User: The target is UPF0225 protein BJP39_16495: MRADGPCPCGLPTAYAACCGRFHAGTEAAPTPELLMRSRYSAFVVRDEPYLLRTWAAATRPDGVDFDPELHWTGLEILAASDGTLFHTTGTVMFTAHYTRAGTPGALREHSRFEKTDGRWVYVDGSFD

The starting design is an 88-residue minibinder: DVEEARRALLEILIVVYQMFPLKRKEDKKKMRKLMDKLQRGEDIDDDELDKIIFLLIRRLRRAKGSRAYRSIARELESAYRAFKRARR

Here is the predicted structure of the unmutated complex.
Amino acid sequence: MRADGPCPCGLPTAYAACCGRFHAGTEAAPTPELLMRSRYSAFVVRDEPYLLRTWAAATRPDGVDFDPELHWTGLEILAASDGTLFHTTGTVMFTAHYTRAGTPGALREHSRFEKTDGRWVYVDGSFD
Amino acid sequence: DVEEARRALLEILIVVYQMFPLKRKEDKKKMRKLMDKLQRGEDIDDDELDKIIFLLIRRLRRAKGSRAYRSIARELESAYRAFKRARR
């Protein structure tokens, strides 16, 4: 991923100044929406360590395996819960667009997040 | 309808492949081939389908955080059953 290229998450900011800050570990994502965007970008750049460290310990898998035929092509946030200081749980509903083996598709997820030790982490999701 | 059932099964498999990986390389390859066939609408041998789906359900039921993964396993089983019924 080029540091000065567009962030995969869809925000109009260069990767290094957007999700790249979270991937580098210099900042933690401050809201459920930004965490979801950063995890989407981590799937794009195949950053397994970031995915694992932003996963709730209770639901964290042993690892992440990246499908070489799967290419993420866009992220659409449909709804996101408020991430203010008083909230310790949150949700994000999104559509992630992809091509797989050259064929386009889309995946919709309703994701749950929680705040642990002052940082948002991904818990799990449901799909429709 | 078979197209809706096929799509639902594929979507769950995309998630499971990456977030709950099978350990053996050969099983990963078989899973990818299954997903290719689902995506292209190709005919799928029942033995090929059944072996992969049951392996995935077993893996999900044994993983840490089993309550959440049991929910995903139920969704996978439901999509699998719907797909098999729709093909007949």

Where do they meet?

Reply: Binder helix 1 lies against the target's Trp55, Tyr98, Leu107 and Phe127 and along an acidic loop carrying Asp65 and Asp67. Binder helix 2 reaches target Arg100, and helix 4 meets target Thr59. Every structure and outcome here reflects a computed view of the interface, with nothing measured in a lab.

User: What happens to binding if the binder gets p.Ala68Gly and p.Glu75Leu?

Reply: Predicted binding increases. Binder Glu75 only grazes target Ser126 and Phe127, whereas Leu75 rests against Phe127, a suitable partner for a nonpolar side chain. Binder position 68 gives up target Asp124 and just brushes Ala58 and Thr59. The trial doesn't separate the swaps, and both carry forward into the incumbent, the best design so far.

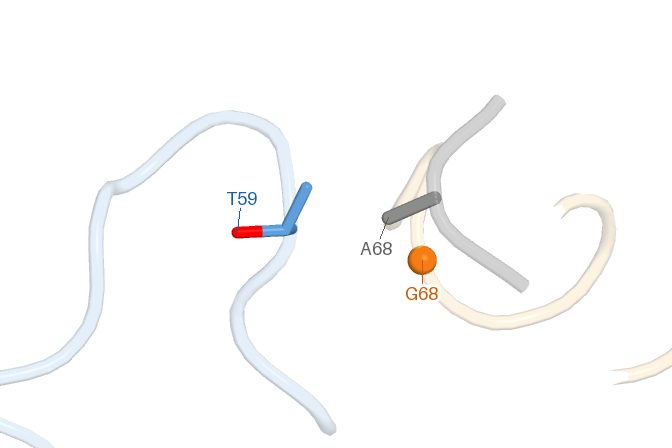
The p.Ala68Gly swap near target Thr59, with the old binder laid onto the new pose, the old side chain gray, the new one orange and target residues blue. Each close-up shows one of several predicted models, with close polar atoms joined by dashes; some don't hold up in repeat predictions, and the text doesn't count them.

User: Will the target be bound less tightly after p.Met19His?

Reply: Yes, far less tightly in the prediction. Binder Met19 sits against target Trp55. Histidine keeps that contact and adds target Phe43, but the binder moves and its Gln18 loses a backbone hydrogen bond to target Asp65. A rigid, polar ring may suit this aromatic patch less well than flexible methionine.

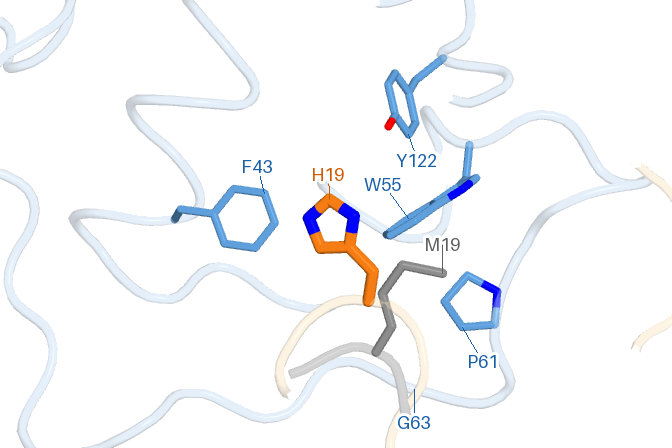
The p.Met19His swap among target Phe43, Trp55, Pro61 and Tyr122.

User: Is binding better after p.Glu11Ser with p.Ile14Gln, or not?

Reply: It's predicted to be much worse. In the incumbent, Glu11 lies against target Leu107 and Ile14 against target Tyr98. The variant can't be placed reliably, so its contacts are unknown. Shortening one side chain and making the other polar probably weakens the packing, though either could be responsible.

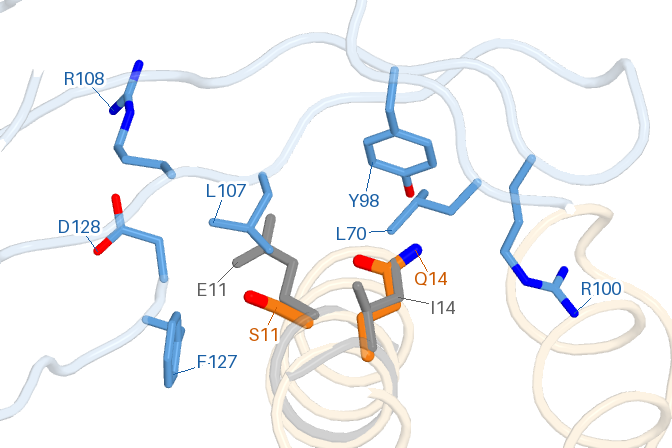
The p.Glu11Ser and p.Ile14Gln variant laid onto the incumbent's pose, near target Leu70, Tyr98 and Leu107.

User: If only variants that improve binding count, does p.Tyr17Lys qualify?

Reply: It doesn't; modelled binding goes down. Binder Tyr17 leans on target Asp67. Lysine keeps that contact and adds a salt bridge and a hydrogen bond to target Asp65, but the pose changes and packing between binder Ile12 and target Phe127 is lost. Complementary charge apparently can't replace the ring.

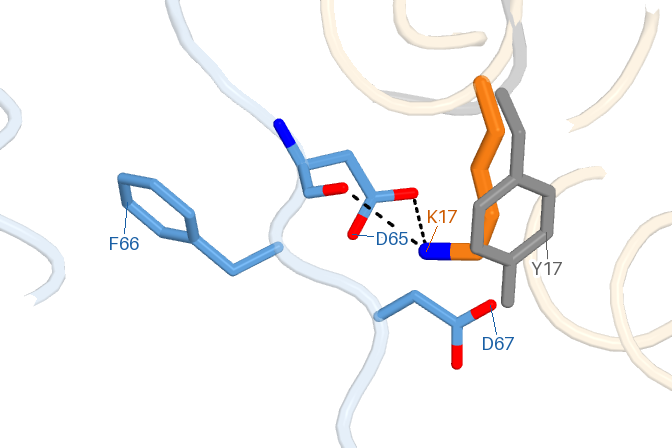
The p.Tyr17Lys swap beside target Asp65, Phe66 and Asp67.

User: Does p.Lys28Arg with p.Lys64Asn favour binding or disfavour it?

Reply: The prediction strongly disfavours the pair. Binder Arg28 retains lysine's salt bridge to target Asp65, while position 64 trades a faint touch on target Asp62 for one on Ala58. The binder resettles, its Glu11 leaving target Leu107 and its Ile12 leaving Phe127. This trial alone can't assign the blame.

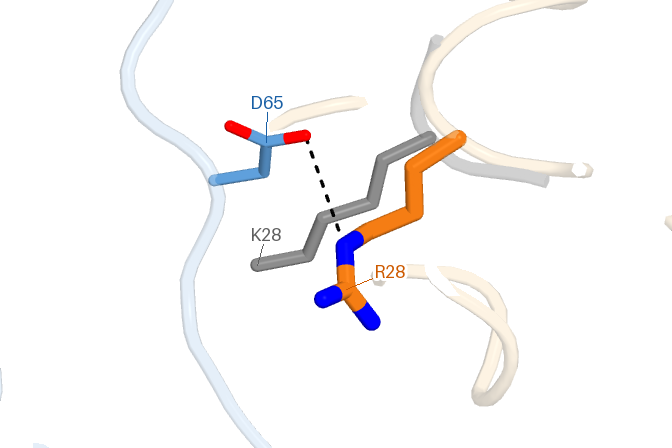
The p.Lys28Arg swap at target Asp65, with the old binder laid onto the new pose.

User: If p.Gln18Trp were made, would binding suffer?

Reply: Yes, it is expected to suffer badly. Binder Gln18 runs along target Asp65, Phe66 and Asp67, making two hydrogen bonds to the loop's backbone. Tryptophan instead reaches target Phe43, Trp72, Phe94 and Phe127 and bonds to Glu109, in a displaced pose. Those aromatic contacts seem a poor exchange for the hold on the loop.

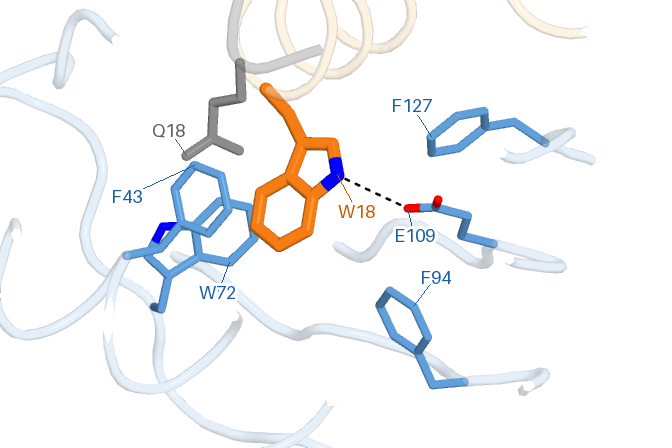
The p.Gln18Trp swap among target Phe43, Trp72, Phe94, Glu109 and Phe127, with the old binder laid onto the new pose.

User: What happens to binding with p.Glu11Asp?

Reply: Computed binding decreases sharply. Aspartate keeps the charge with one carbon less reach, and still touches target Leu107. Elsewhere, binder Gln39 loses its hydrogen bond to target Arg100, and binder Ser66 loses those to target Thr59 and Arg60. The local contacts don't explain such a drop.

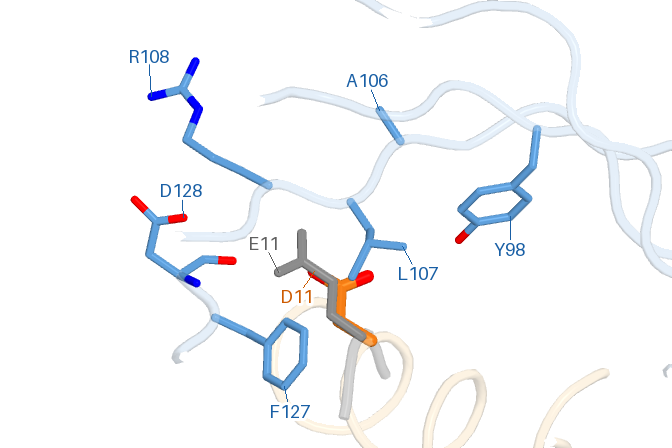
The p.Glu11Asp swap near target Tyr98, Leu107 and Arg108.

User: Will the target be held less tightly after p.Tyr69Trp?

Reply: Yes, less tightly, as modelled. Binder Tyr69 lies on target Pro61 and Asp62 and hydrogen-bonds to the Asp62 backbone. Tryptophan moves to target Trp55, Thr59 and Asp124, bonding to the Thr59 backbone. Tyrosine's ring and hydroxyl probably match this loop better.

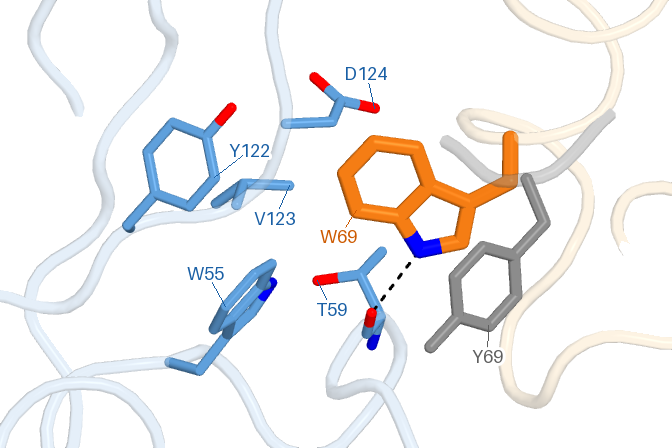
The p.Tyr69Trp swap near target Trp55, Thr59 and Asp124, with the old binder laid onto the new pose.

User: Is binding better after p.Lys28Arg alone?

Reply: No, it's predicted to be far worse, so this swap is harmful without p.Lys64Asn. Arginine forms salt bridges with target Asp62 and Asp65, where lysine reaches only Asp65. But the pose shifts, and binder Gln18 loses its backbone bond to that same Asp65. Accommodating the larger charged group may pull helix 1 out of place.

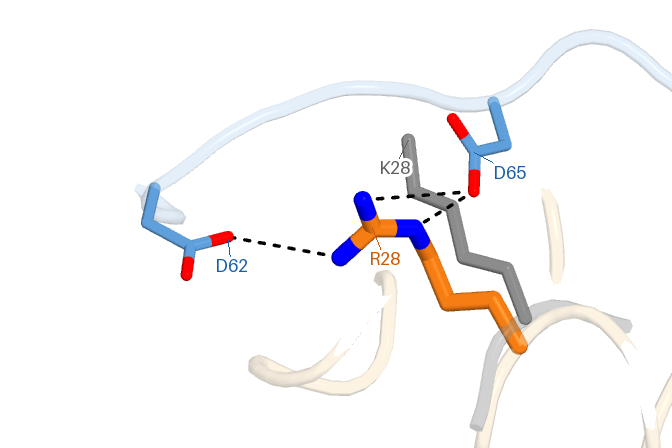
The p.Lys28Arg swap at target Asp62 and Asp65, with the old binder laid onto the new pose.

User: Does p.Tyr69Ser qualify as an improvement?

Reply: It doesn't; predicted binding falls. Tyrosine's contacts with target Pro61 and Asp62 vanish, and serine finds no lasting replacement, presumably because it is too short. Nearby, binder Ser66 also loses its hydrogen bonds to the target backbone.

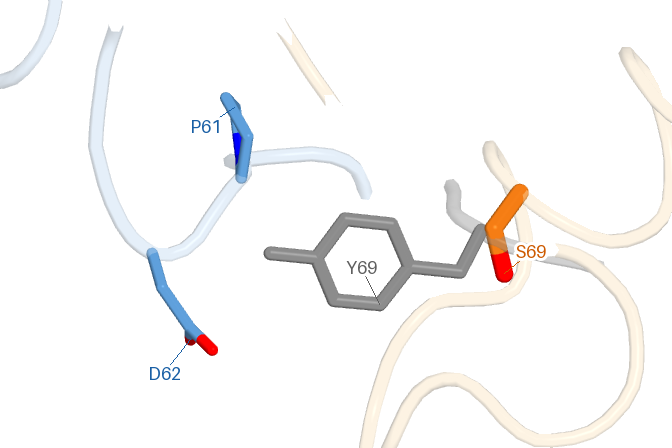
The p.Tyr69Ser swap beside target Pro61 and Asp62.

User: Do p.Arg32Tyr and p.Arg67Lys together favour binding or disfavour it?

Reply: They disfavour it heavily in the model. Binder Arg32 only skims target Glu69 and Arg100, while tyrosine presses against both and hydrogen-bonds to target Asp67. Binder Lys67 keeps the backbone bond to target Ala58 but loses arginine's packing there. These contacts don't account for the large decline, and neither swap is isolated.

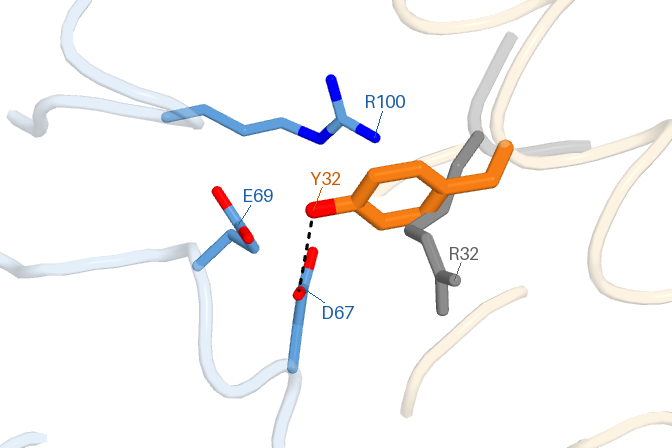
The p.Arg32Tyr swap among target Asp67, Glu69 and Arg100.

User: Would binding suffer with p.Met19His plus p.Ser66Pro?

Reply: Yes, a large loss is predicted. Histidine again adds target Phe43 to the Trp55 contact. Binder Ser66 hydrogen-bonds to the backbone of target Thr59 and Arg60; proline has no donor and merely rests on Thr59. Since p.Met19His is very damaging alone, proline's share is unclear.

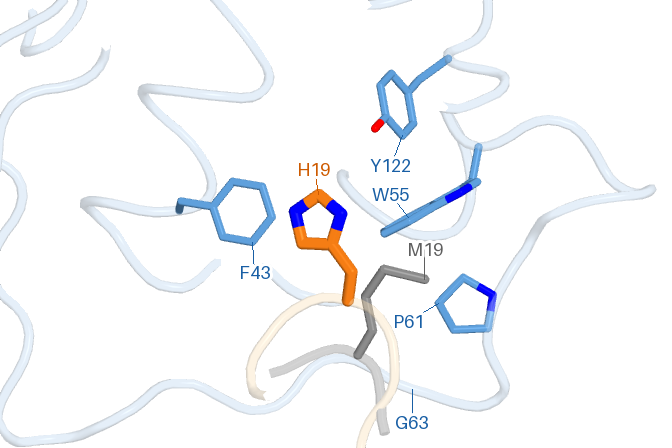
The p.Met19His swap of this pair, near target Phe43, Trp55 and Pro61.

User: What happens with p.Glu11Asp and p.Val15Ile?

Reply: Expected binding decreases greatly. Binder position 11 exchanges packing on target Leu107 for a hydrogen bond to Tyr98. The bulkier binder Ile15 keeps valine's contact with target Phe127 and adds Leu107, and the pose moves. Aspartate already does harm alone, so this says little about isoleucine.

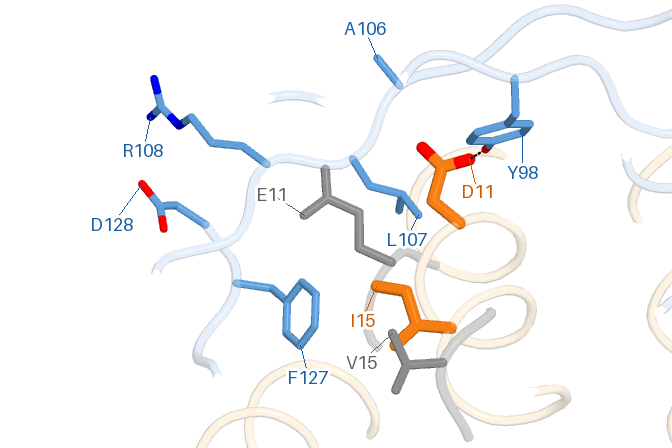
The p.Glu11Asp and p.Val15Ile swaps near target Tyr98, Leu107 and Phe127.

User: Will the target be bound less tightly after p.Gln39Ile?

Reply: No, more tightly, by prediction. Binder Gln39 hydrogen-bonds to target Arg100 and the Thr103 backbone. Isoleucine gives up both bonds, stays against Thr103 and gains target Tyr98, suggesting that nonpolar cover for that ring is worth more here. Binder Tyr17 also spreads onto target Asp65 and Phe66, while binder Gln18 trades some loop contacts for target Phe43. This swap joins the incumbent.

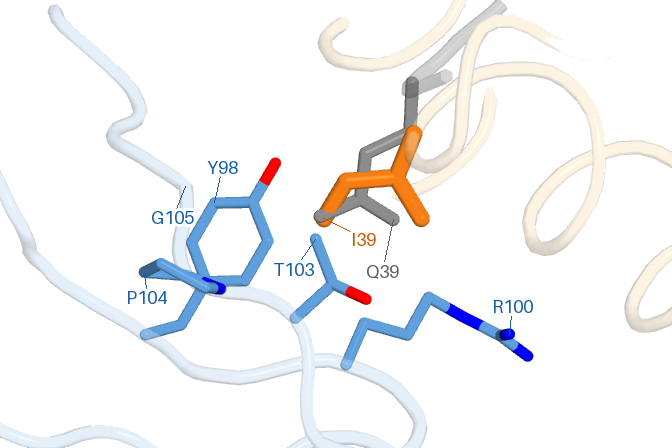
The p.Gln39Ile swap beside target Tyr98, Arg100 and Thr103.

User: On this incumbent, is binding better after p.Tyr17Lys, or not?

Reply: It's computed to be far worse. Binder Tyr17 now covers target Asp65, Phe66 and Asp67, and with lysine no dependable arrangement emerges. The ring's broader role may be why removing it costs more than before.

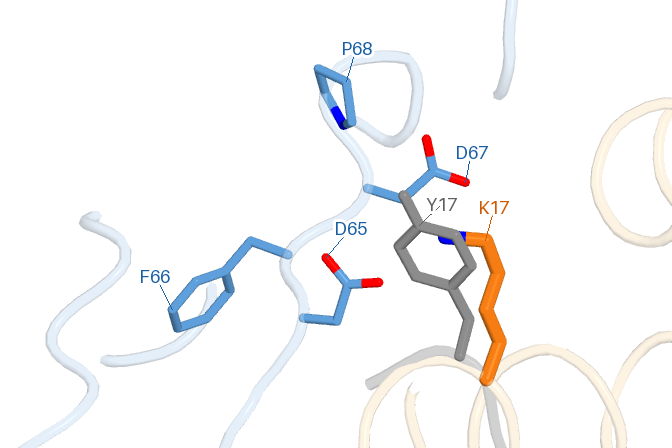
The p.Tyr17Lys swap near target Asp65, Phe66, Asp67 and Pro68.

User: Counting only gains in binding, does p.Tyr69Ser qualify now?

Reply: It doesn't; modelled binding drops steeply. Serine again makes no stable contact, forfeiting tyrosine's packing on target Pro61 and its bond to the Asp62 backbone. Binder Tyr17 also slips off target Asp65 and Phe66, so the two tyrosines may help seat the same loop.

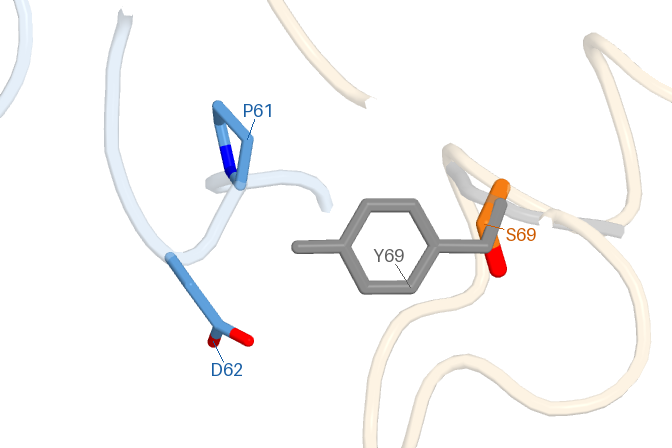
The p.Tyr69Ser swap with target Pro61 and Asp62.

User: Does p.Glu11Asp favour or disfavour binding in this background?

Reply: It disfavours predicted binding, though less severely than before. Both side chains touch target Leu107 and no other contact changes, leaving the loss unexplained. Glutamate's extra length may simply fit better.

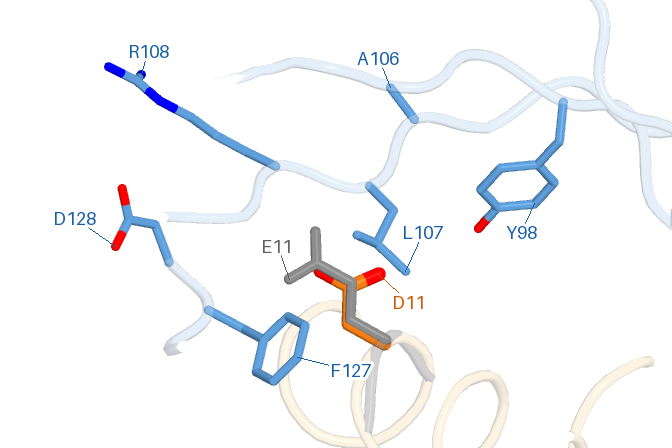
The p.Glu11Asp swap with target Tyr98, Leu107 and Phe127.

User: If p.Met19His were made here, would binding suffer?

Reply: Yes, severely, according to the prediction. Binder Met19 now nestles against target Trp55 and Pro61, and the histidine variant has no trustworthy placement. This again suggests that the patch prefers a pliable, nonpolar side chain.

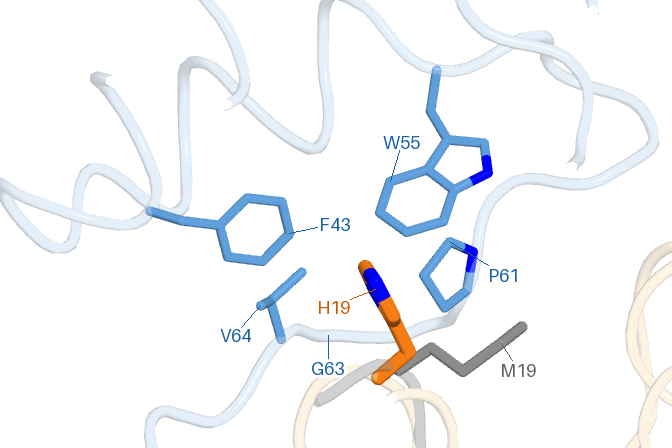
The p.Met19His variant laid onto the incumbent's pose, near target Phe43, Trp55 and Pro61.

User: Which design is best overall?

Reply: The one carrying p.Gln39Ile, p.Ala68Gly and p.Glu75Leu. It is predicted to bind far better than the start, with a confidently modelled interface.

Its sequence is: DVEEARRALLEILIVVYQMFPLKRKEDKKKMRKLMDKLIRGEDIDDDELDKIIFLLIRRLRRAKGSRGYRSIARLLESAYRAFKRARR

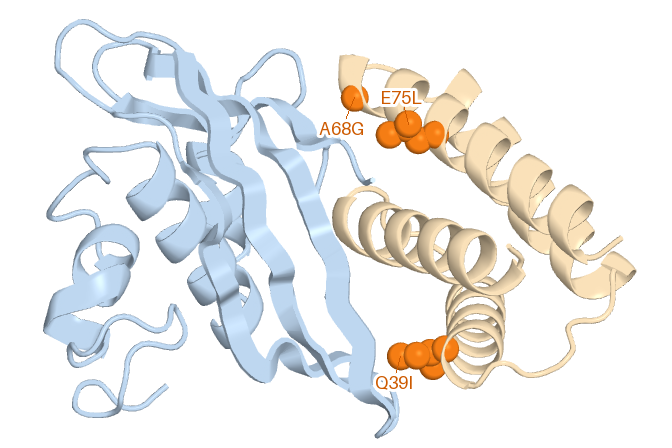
The whole final complex, with the target pale blue, the binder pale orange and side chains that differ from the start as orange spheres.

User: What does this target want from a binder?

Reply: The predictions favour nonpolar side chains against the target's aromatic rings: binder Ile39 and Ile14 on Tyr98, binder Met19 on Trp55, and binder Ile12, Val15 and Leu75 on Phe127. Single swaps support Ile39 and Met19; Leu75 is tested only alongside Gly68.

Along the target's acidic loop, they favour binder tyrosines at 17 and 69, Gln18 with its backbone bond to target Asp65, and Lys28 for the salt bridge. Beside target Leu107, they prefer glutamate to aspartate at binder position 11. Binder Ser66 adds hydrogen bonds to the target backbone, and binder Asp36 pairs with target Arg100, though neither is tested alone.

They argue against binder histidine at 19, tryptophan at 18, lysine at 17, arginine at 28, and serine or tryptophan at 69. Several of these add contacts or salt bridges and still fare worse, so the predictions favour extra nonpolar packing that leaves the binder seated along the loop.